Mutating a nanobody against a TusA family sulfurtransferase

The target is a sulfurtransferase TusA family protein from the TACK group: MDIEKLDVRGKMCPLPVAFTKRKLDAMASGQLLEVTGEGELEFDNVQRWVKNQGHEVVEASRSGGEFKVLVKKR

The starting nanobody, numbered sequentially, is: EVQLVESGGGLVQAGESLRLSCAASGSIFGVEAMGWYRQPPGKQREGVAAILFDGEAFYAESVKGRFAISKANAKNTVYLQMNSLRPEDTAVYYCKVDTKRDDYWGQGTQVTVSS

Backbone model:
Amino acid sequence: MDIEKLDVRGKMCPLPVAFTKRKLDAMASGQLLEVTGEGELEFDNVQRWVKNQGHEVVEASRSGGEFKVLVKKR
Amino acid sequence: EVQLVESGGGLVQAGESLRLSCAASGSIFGVEAMGWYRQPPGKQREGVAAILFDGEAFYAESVKGRFAISKANAKNTVYLQMNSLRPEDTAVYYCKVDTKRDDYWGQGTQVTVSS
């Protein structure tokens, strides 16, 4: 099973959420998306939005100013 | 070489409206998003609104319902309609175009909202 990837490093709110939504809209239910980005606000916003839409945050981590959020599309 | 030029800033009273425009001087390929950012006095630059290449718009919570972003089809022009302005909307407003390769920034236009 391949994990889809999205790189939103360097993007400020609201673009990380915007691009995450765009990518998920093109995916099938149950597929995995790894979102890589930067910034604490952006990290919190992506997770909050994903959960509010009913997707699953499988993993979320931060390292060296970057974050990764693994999302399972509902 | 592409230049982004903002216009439409100025001084207004709280509750009034302004419309910002931003035009690109040439062709930009690979556009993913166009948007508006602002830097309030003494604060860091923050995102305001973005519009994706297909026309879908996204907003910061502080401006939802008051601001509307749009674009003109043929000219890589982006607009920000700012209604019900508040003193806290005072900032230098910048337009930005995001492509797969690069970001382009405008020079900024001052918006000042007096009470």

All structures and binding effects described here were computed, not measured.

Design 1. The starting nanobody, the first reference, received A50Y and Y59F in CDR2. Ala50 had packed against the target's Pro14 and Leu15, while Tyr59 only grazed Pro14. The result was a large predicted loss, with no reliable binding arrangement. A tyrosine ring may have been too bulky for alanine's space.

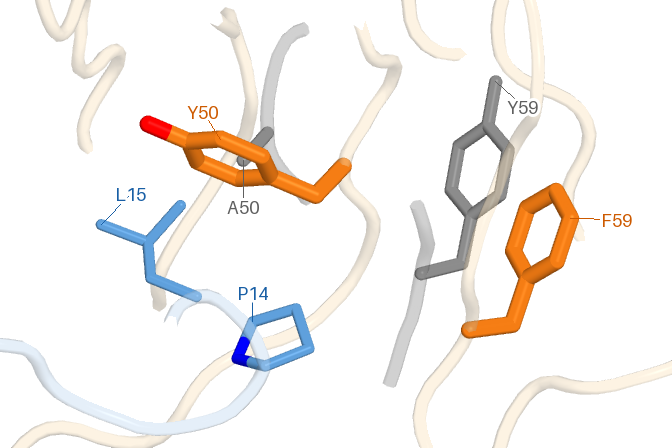
A50Y and Y59F beside Pro14 and Leu15, with old side chains gray, new ones orange and target residues blue. Here and below, any dashes link polar atoms that lie close in one sampled model; the discussion ignores those that don't recur across predictions.

Design 2. F58H replaced a CDR2 ring lying against the target's Pro14, Ala18 and Lys21, and D98G removed a CDR3 salt bridge to its Lys11. This design ranked far lower and could not be placed confidently. Weaker hydrophobic packing, the missing charge, or both could explain it.

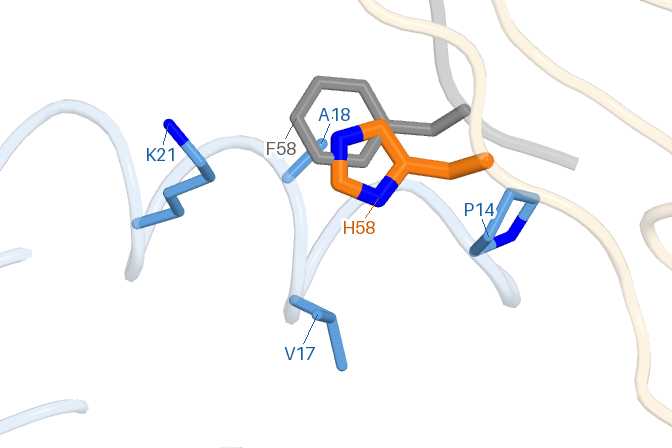
F58H near the target's Pro14, Val17, Ala18 and Lys21.

Design 3. A33S altered a CDR1 contact with the target's Leu15 and Phe19, while D103L removed the other CDR3 salt bridge to Lys11. The pair was predicted to be harmful, and the docking became uncertain. Serine's hydroxyl may have suited those nonpolar neighbors poorly.

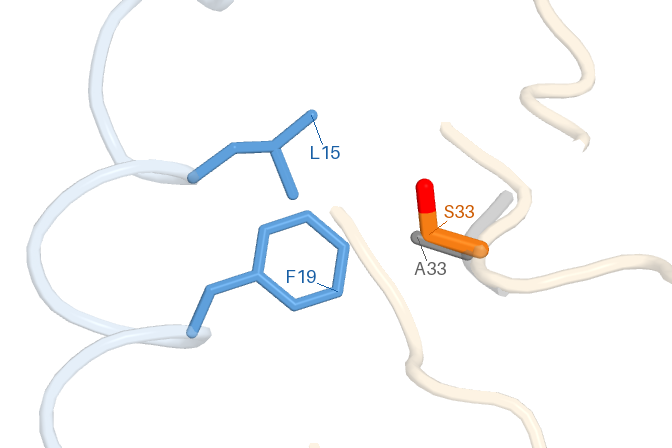
A33S beside the target's Leu15 and Phe19.

Design 4. A50L enlarged the residue facing the target's Pro14 and Leu15. E56R reversed the charge of a CDR2 glutamate that paired with its Lys21 but lay near its Asp25. Binding became less likely, by the model, and no clear arrangement emerged. Leucine may have crowded the interface, and arginine may have repelled Lys21.

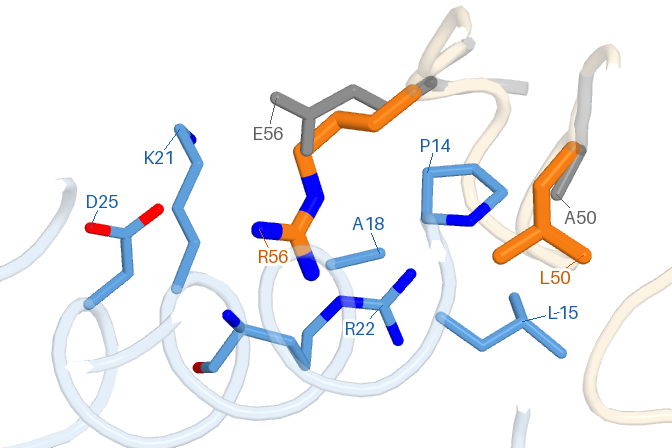
A50L and E56R overlaid on the reference pose, near the target's Pro14, Leu15, Lys21 and Asp25.

Design 5. A33V added a branched side chain against the target's Leu15 and Phe19, and T99Q changed a CDR3 residue that just reached Lys11. The design ranked lower, with its position unresolved. Valine branches close to the backbone, which may have been awkward here.

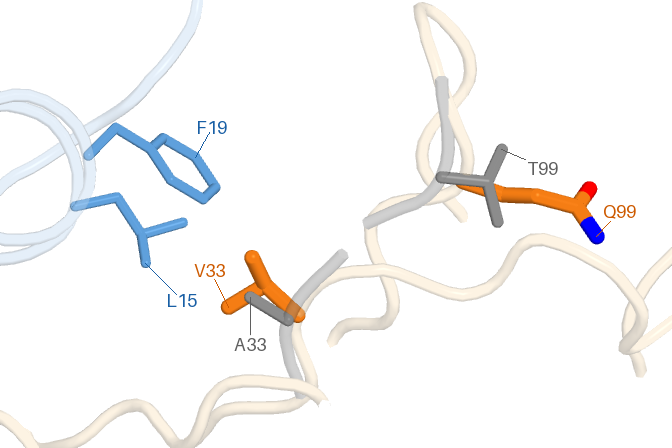
A33V and T99Q overlaid on the reference pose, with the target's Leu15 and Phe19.

Design 6. L52R and D54N both lay in CDR2. Leu52 had rested on the target's Ala18, Phe19 and Arg22, and Asp54 had brushed Arg22. The mutations were predicted to destabilize the complex, leaving no dependable structure. Adding a positive charge and removing a negative one beside Arg22 was probably unfavorable.

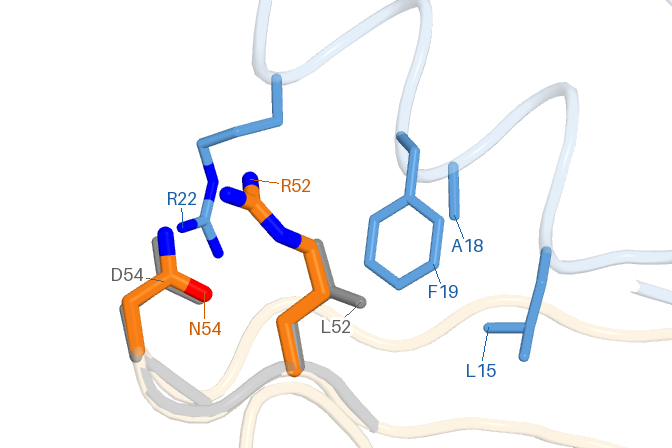
L52R and D54N overlaid on the reference pose, near the target's Ala18, Phe19 and Arg22.

Design 7. A50S was combined with L52F. Ala50 had touched the target's Pro14 and Leu15, and Leu52 its Ala18, Phe19 and Arg22. A predicted gain made this the reference. Ser50 touched only Leu15, while Phe52 kept leucine's partners and added Leu15. The binder's Glu56 also gained a salt bridge to Arg22. The broader ring plausibly covered the helix better, although neither mutation was tested alone.

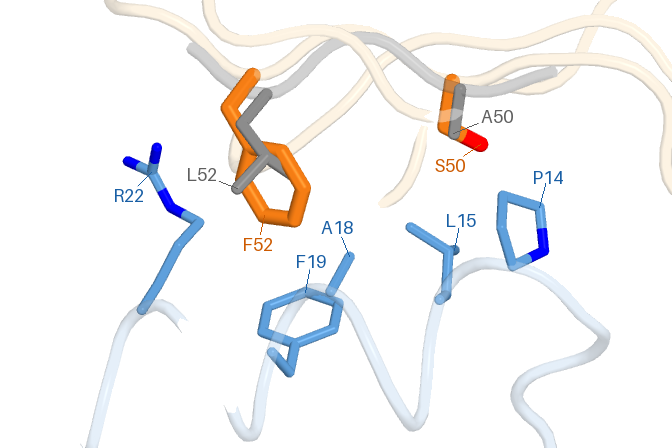
L52F and A50S with the target's Pro14, Leu15, Ala18, Phe19 and Arg22.

Design 8. A33L lengthened a residue that now barely reached the target's Leu15, and R101T changed a CDR3 residue without a steady contact. The design ranked higher and became the reference. Leu33 packed against Leu15 and Phe19, while Thr101 stayed clear of the target. The binder's Ser50 and Phe52 lost their Leu15 contacts, and its Asp98 lost the Lys11 bridge. Leucine's longer nonpolar reach may have outweighed these losses.

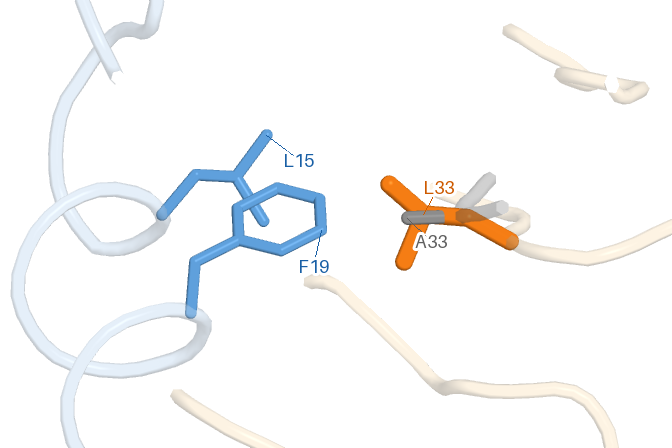
A33L beside the target's Leu15 and Phe19.

Design 9. F52G removed the ring covering the target's Ala18, Phe19 and Arg22, and D54P replaced an aspartate now salt-bridged to Arg22. The predicted loss was large, and the nanobody had no settled position. Both interactions were necessarily sacrificed, and glycine and proline may also have reshaped CDR2.

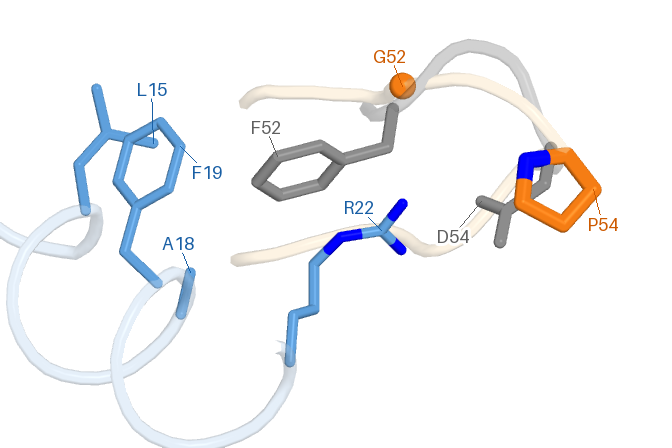
F52G and D54P overlaid on the reference pose, near the target's Ala18, Phe19 and Arg22.

Design 10. F52Y added a hydroxyl to the ring on the target's Ala18, Phe19 and Arg22. E56Y replaced the glutamate bridging its Lys21 and Arg22. The design was much less likely to bind, by the model, and its docking was unreliable. Losing the charge pairs seemed a likely cause, though the added hydroxyl at 52 could also have interfered.

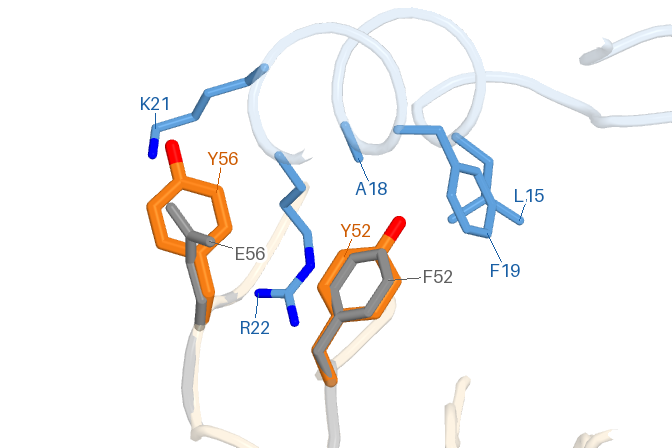
F52Y and E56Y overlaid on the reference pose, near the target's Ala18, Phe19, Lys21 and Arg22.

Design 11. L33F enlarged the residue against the target's Leu15 and Phe19, and Y59L replaced the tyrosine skimming Pro14. This design ranked lower. Both new residues kept the same partners, and the binder's Ser50 regained Leu15, so the contacts did not explain the decline.

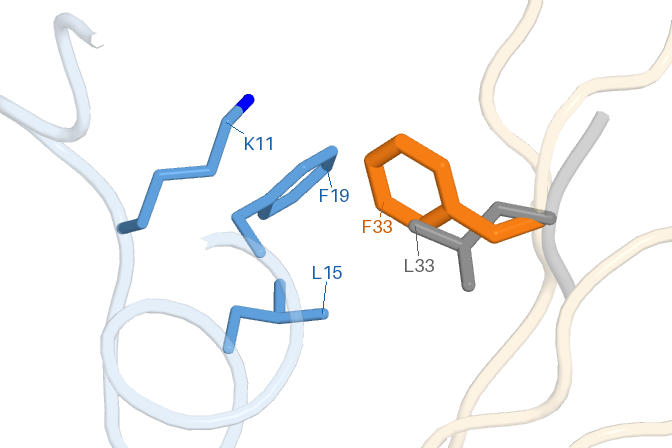
L33F near the target's Lys11, Leu15 and Phe19.

Design 12. D54W removed a salt bridge to the target's Arg22, and F58I replaced the ring now spanning its Pro14, Ala18, Lys21 and Arg22. Together they were predicted to be very harmful, and no trustworthy complex formed. Isoleucine, though hydrophobic, probably could not match phenylalanine's flat surface.

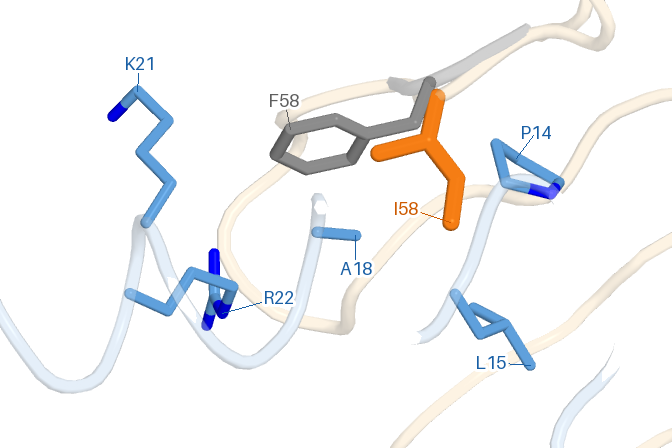
F58I overlaid on the reference pose, near the target's Pro14, Ala18, Lys21 and Arg22.

Design 13. F52Y was paired with D54P, altering the ring on the target's Ala18, Phe19 and Arg22 and the aspartate bridging Arg22. The design ranked far lower, without a credible placement. Each mutation had appeared in another large predicted loss, but their separate costs remained unknown.

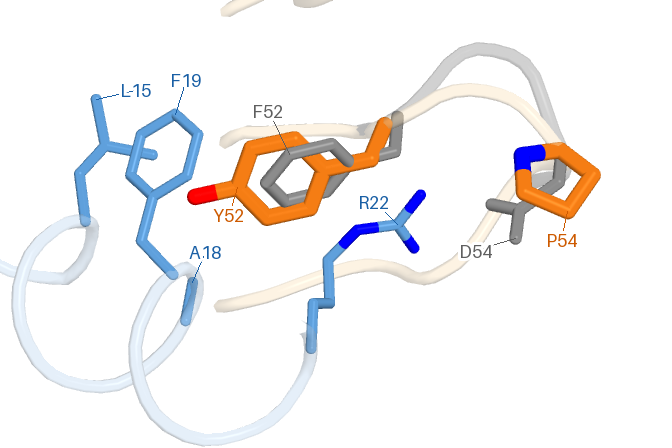
F52Y and D54P overlaid on the reference pose, near the target's Ala18, Phe19 and Arg22.

Design 14. D54A removed the carboxylate paired with the target's Arg22, and Y59G removed the ring at the edge of Pro14. The pair was predicted to destabilize the complex greatly, and the binding geometry was uncertain. The lost bridge may have mattered, as may a loosened backbone at glycine.

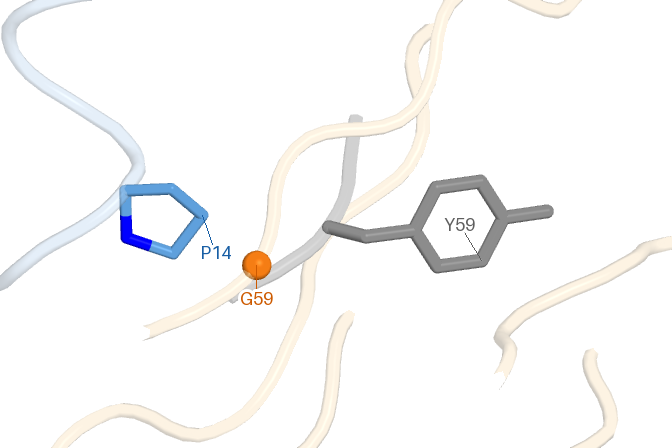
Y59G beside the target's Pro14.

Design 15. E56Y and F58V changed two residues that both contacted the target's Lys21 and Arg22, with Phe58 also covering Pro14 and Ala18. A large predicted loss followed, with no convincing arrangement. Giving up an acid and a ring together probably left that side of the helix poorly held.

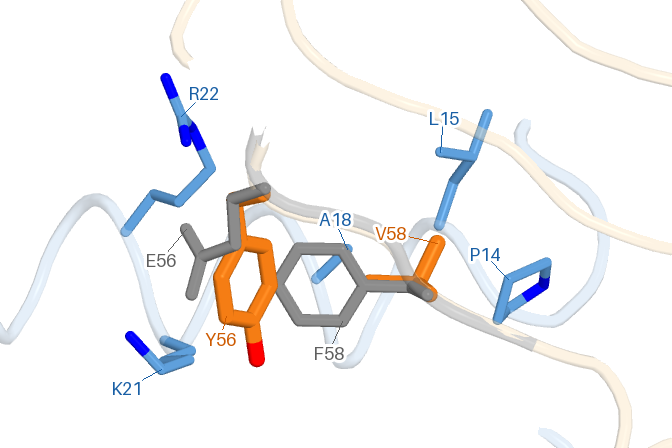
F58V and E56Y overlaid on the reference pose, near the target's Pro14, Ala18, Lys21 and Arg22.

Design 16. E32W in CDR1 accompanied F53S in CDR2. Neither old residue had a steady target contact in the reference, although Glu32 had touched the target's Phe19 at the start. The pair was predicted to be helpful, and this design became the reference. Trp32 packed on Phe19, which the binder's Leu33 released, and Ser53 made no lasting contact. Aromatic packing was a plausible reason, though F53S may have contributed indirectly.

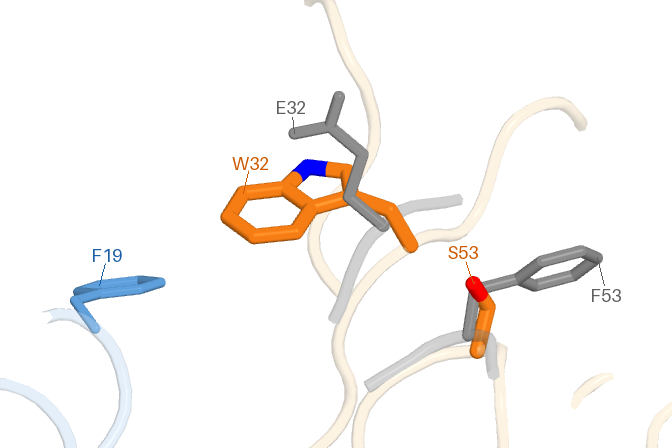
E32W and F53S with the target's Phe19.

Design 17. L33V shortened the residue against the target's Leu15, and E56K reversed the charge bridging its Lys21 and Arg22. Binding was far less likely, by the model, and the position was unresolved. As with arginine earlier, repulsion from the basic residues probably outweighed any attraction to the target's Asp25.

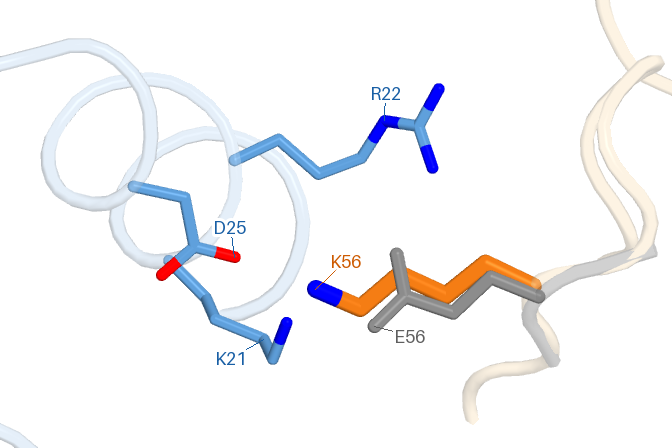
E56K overlaid on the reference pose, near the target's Lys21, Arg22 and Asp25.

Design 18. L33I moved the branch point of the side chain touching the target's Leu15, and F58T replaced the ring over its Pro14, Ala18, Lys21 and Arg22. This design ranked far lower and gave no dependable complex. Threonine probably covered too little surface, and isoleucine may have shared valine's awkward branching.

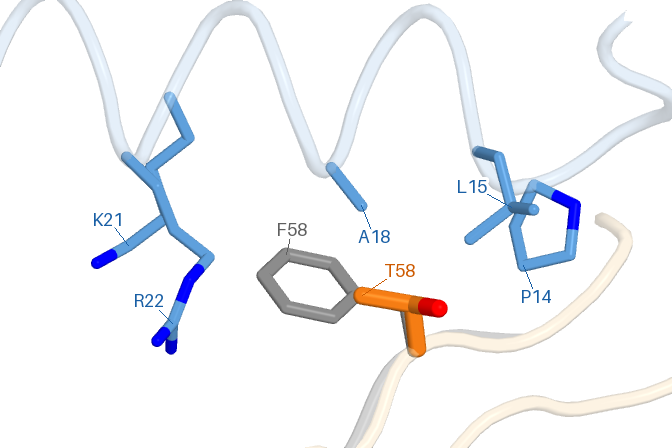
F58T overlaid on the reference pose, near the target's Pro14, Ala18, Lys21 and Arg22.

Design 16 was the best overall. Carrying E32W, A33L, A50S, L52F, F53S and R101T, it ranked far higher than the start and had a confidently predicted interface: EVQLVESGGGLVQAGESLRLSCAASGSIFGVWLMGWYRQPPGKQREGVASIFSDGEAFYAESVKGRFAISKANAKNTVYLQMNSLRPEDTAVYYCKVDTKTDDYWGQGTQVTVSS

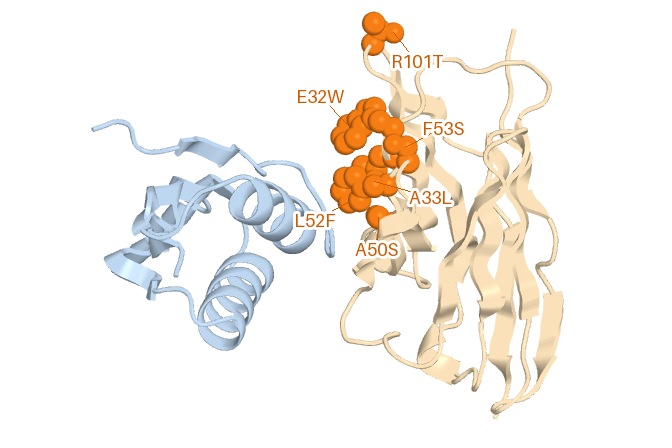
The final complex, with the target pale blue, the nanobody pale orange and mutated side chains as orange spheres.

The predictions favored a binder that covered the target's helix from Leu15 to Arg22, and the loop before it, with nonpolar side chains. Phe52 lay over the target's Ala18, Phe19 and Arg22, and Phe58 over its Pro14, Ala18, Lys21 and Arg22. Trp32 met the target's Phe19, Leu33 its Leu15, and the unchanged framework residue Tyr37 its Met12. Acids were favored beside the helix's basic residues, with the binder's Asp54 bridging Arg22 and Glu56 bridging both Lys21 and Arg22. The early bridges to the target's Lys11 were absent from the final interface.

On the binder, the predictions argued against bulk at 50, positive charge at 52 or 56, losing either acid, and replacing either phenylalanine, even with tyrosine at 52. At 33 they preferred leucine to serine, valine, isoleucine or phenylalanine. Because every design carried two mutations, these preferences were inferred from patterns, and no single mutation's effect was isolated.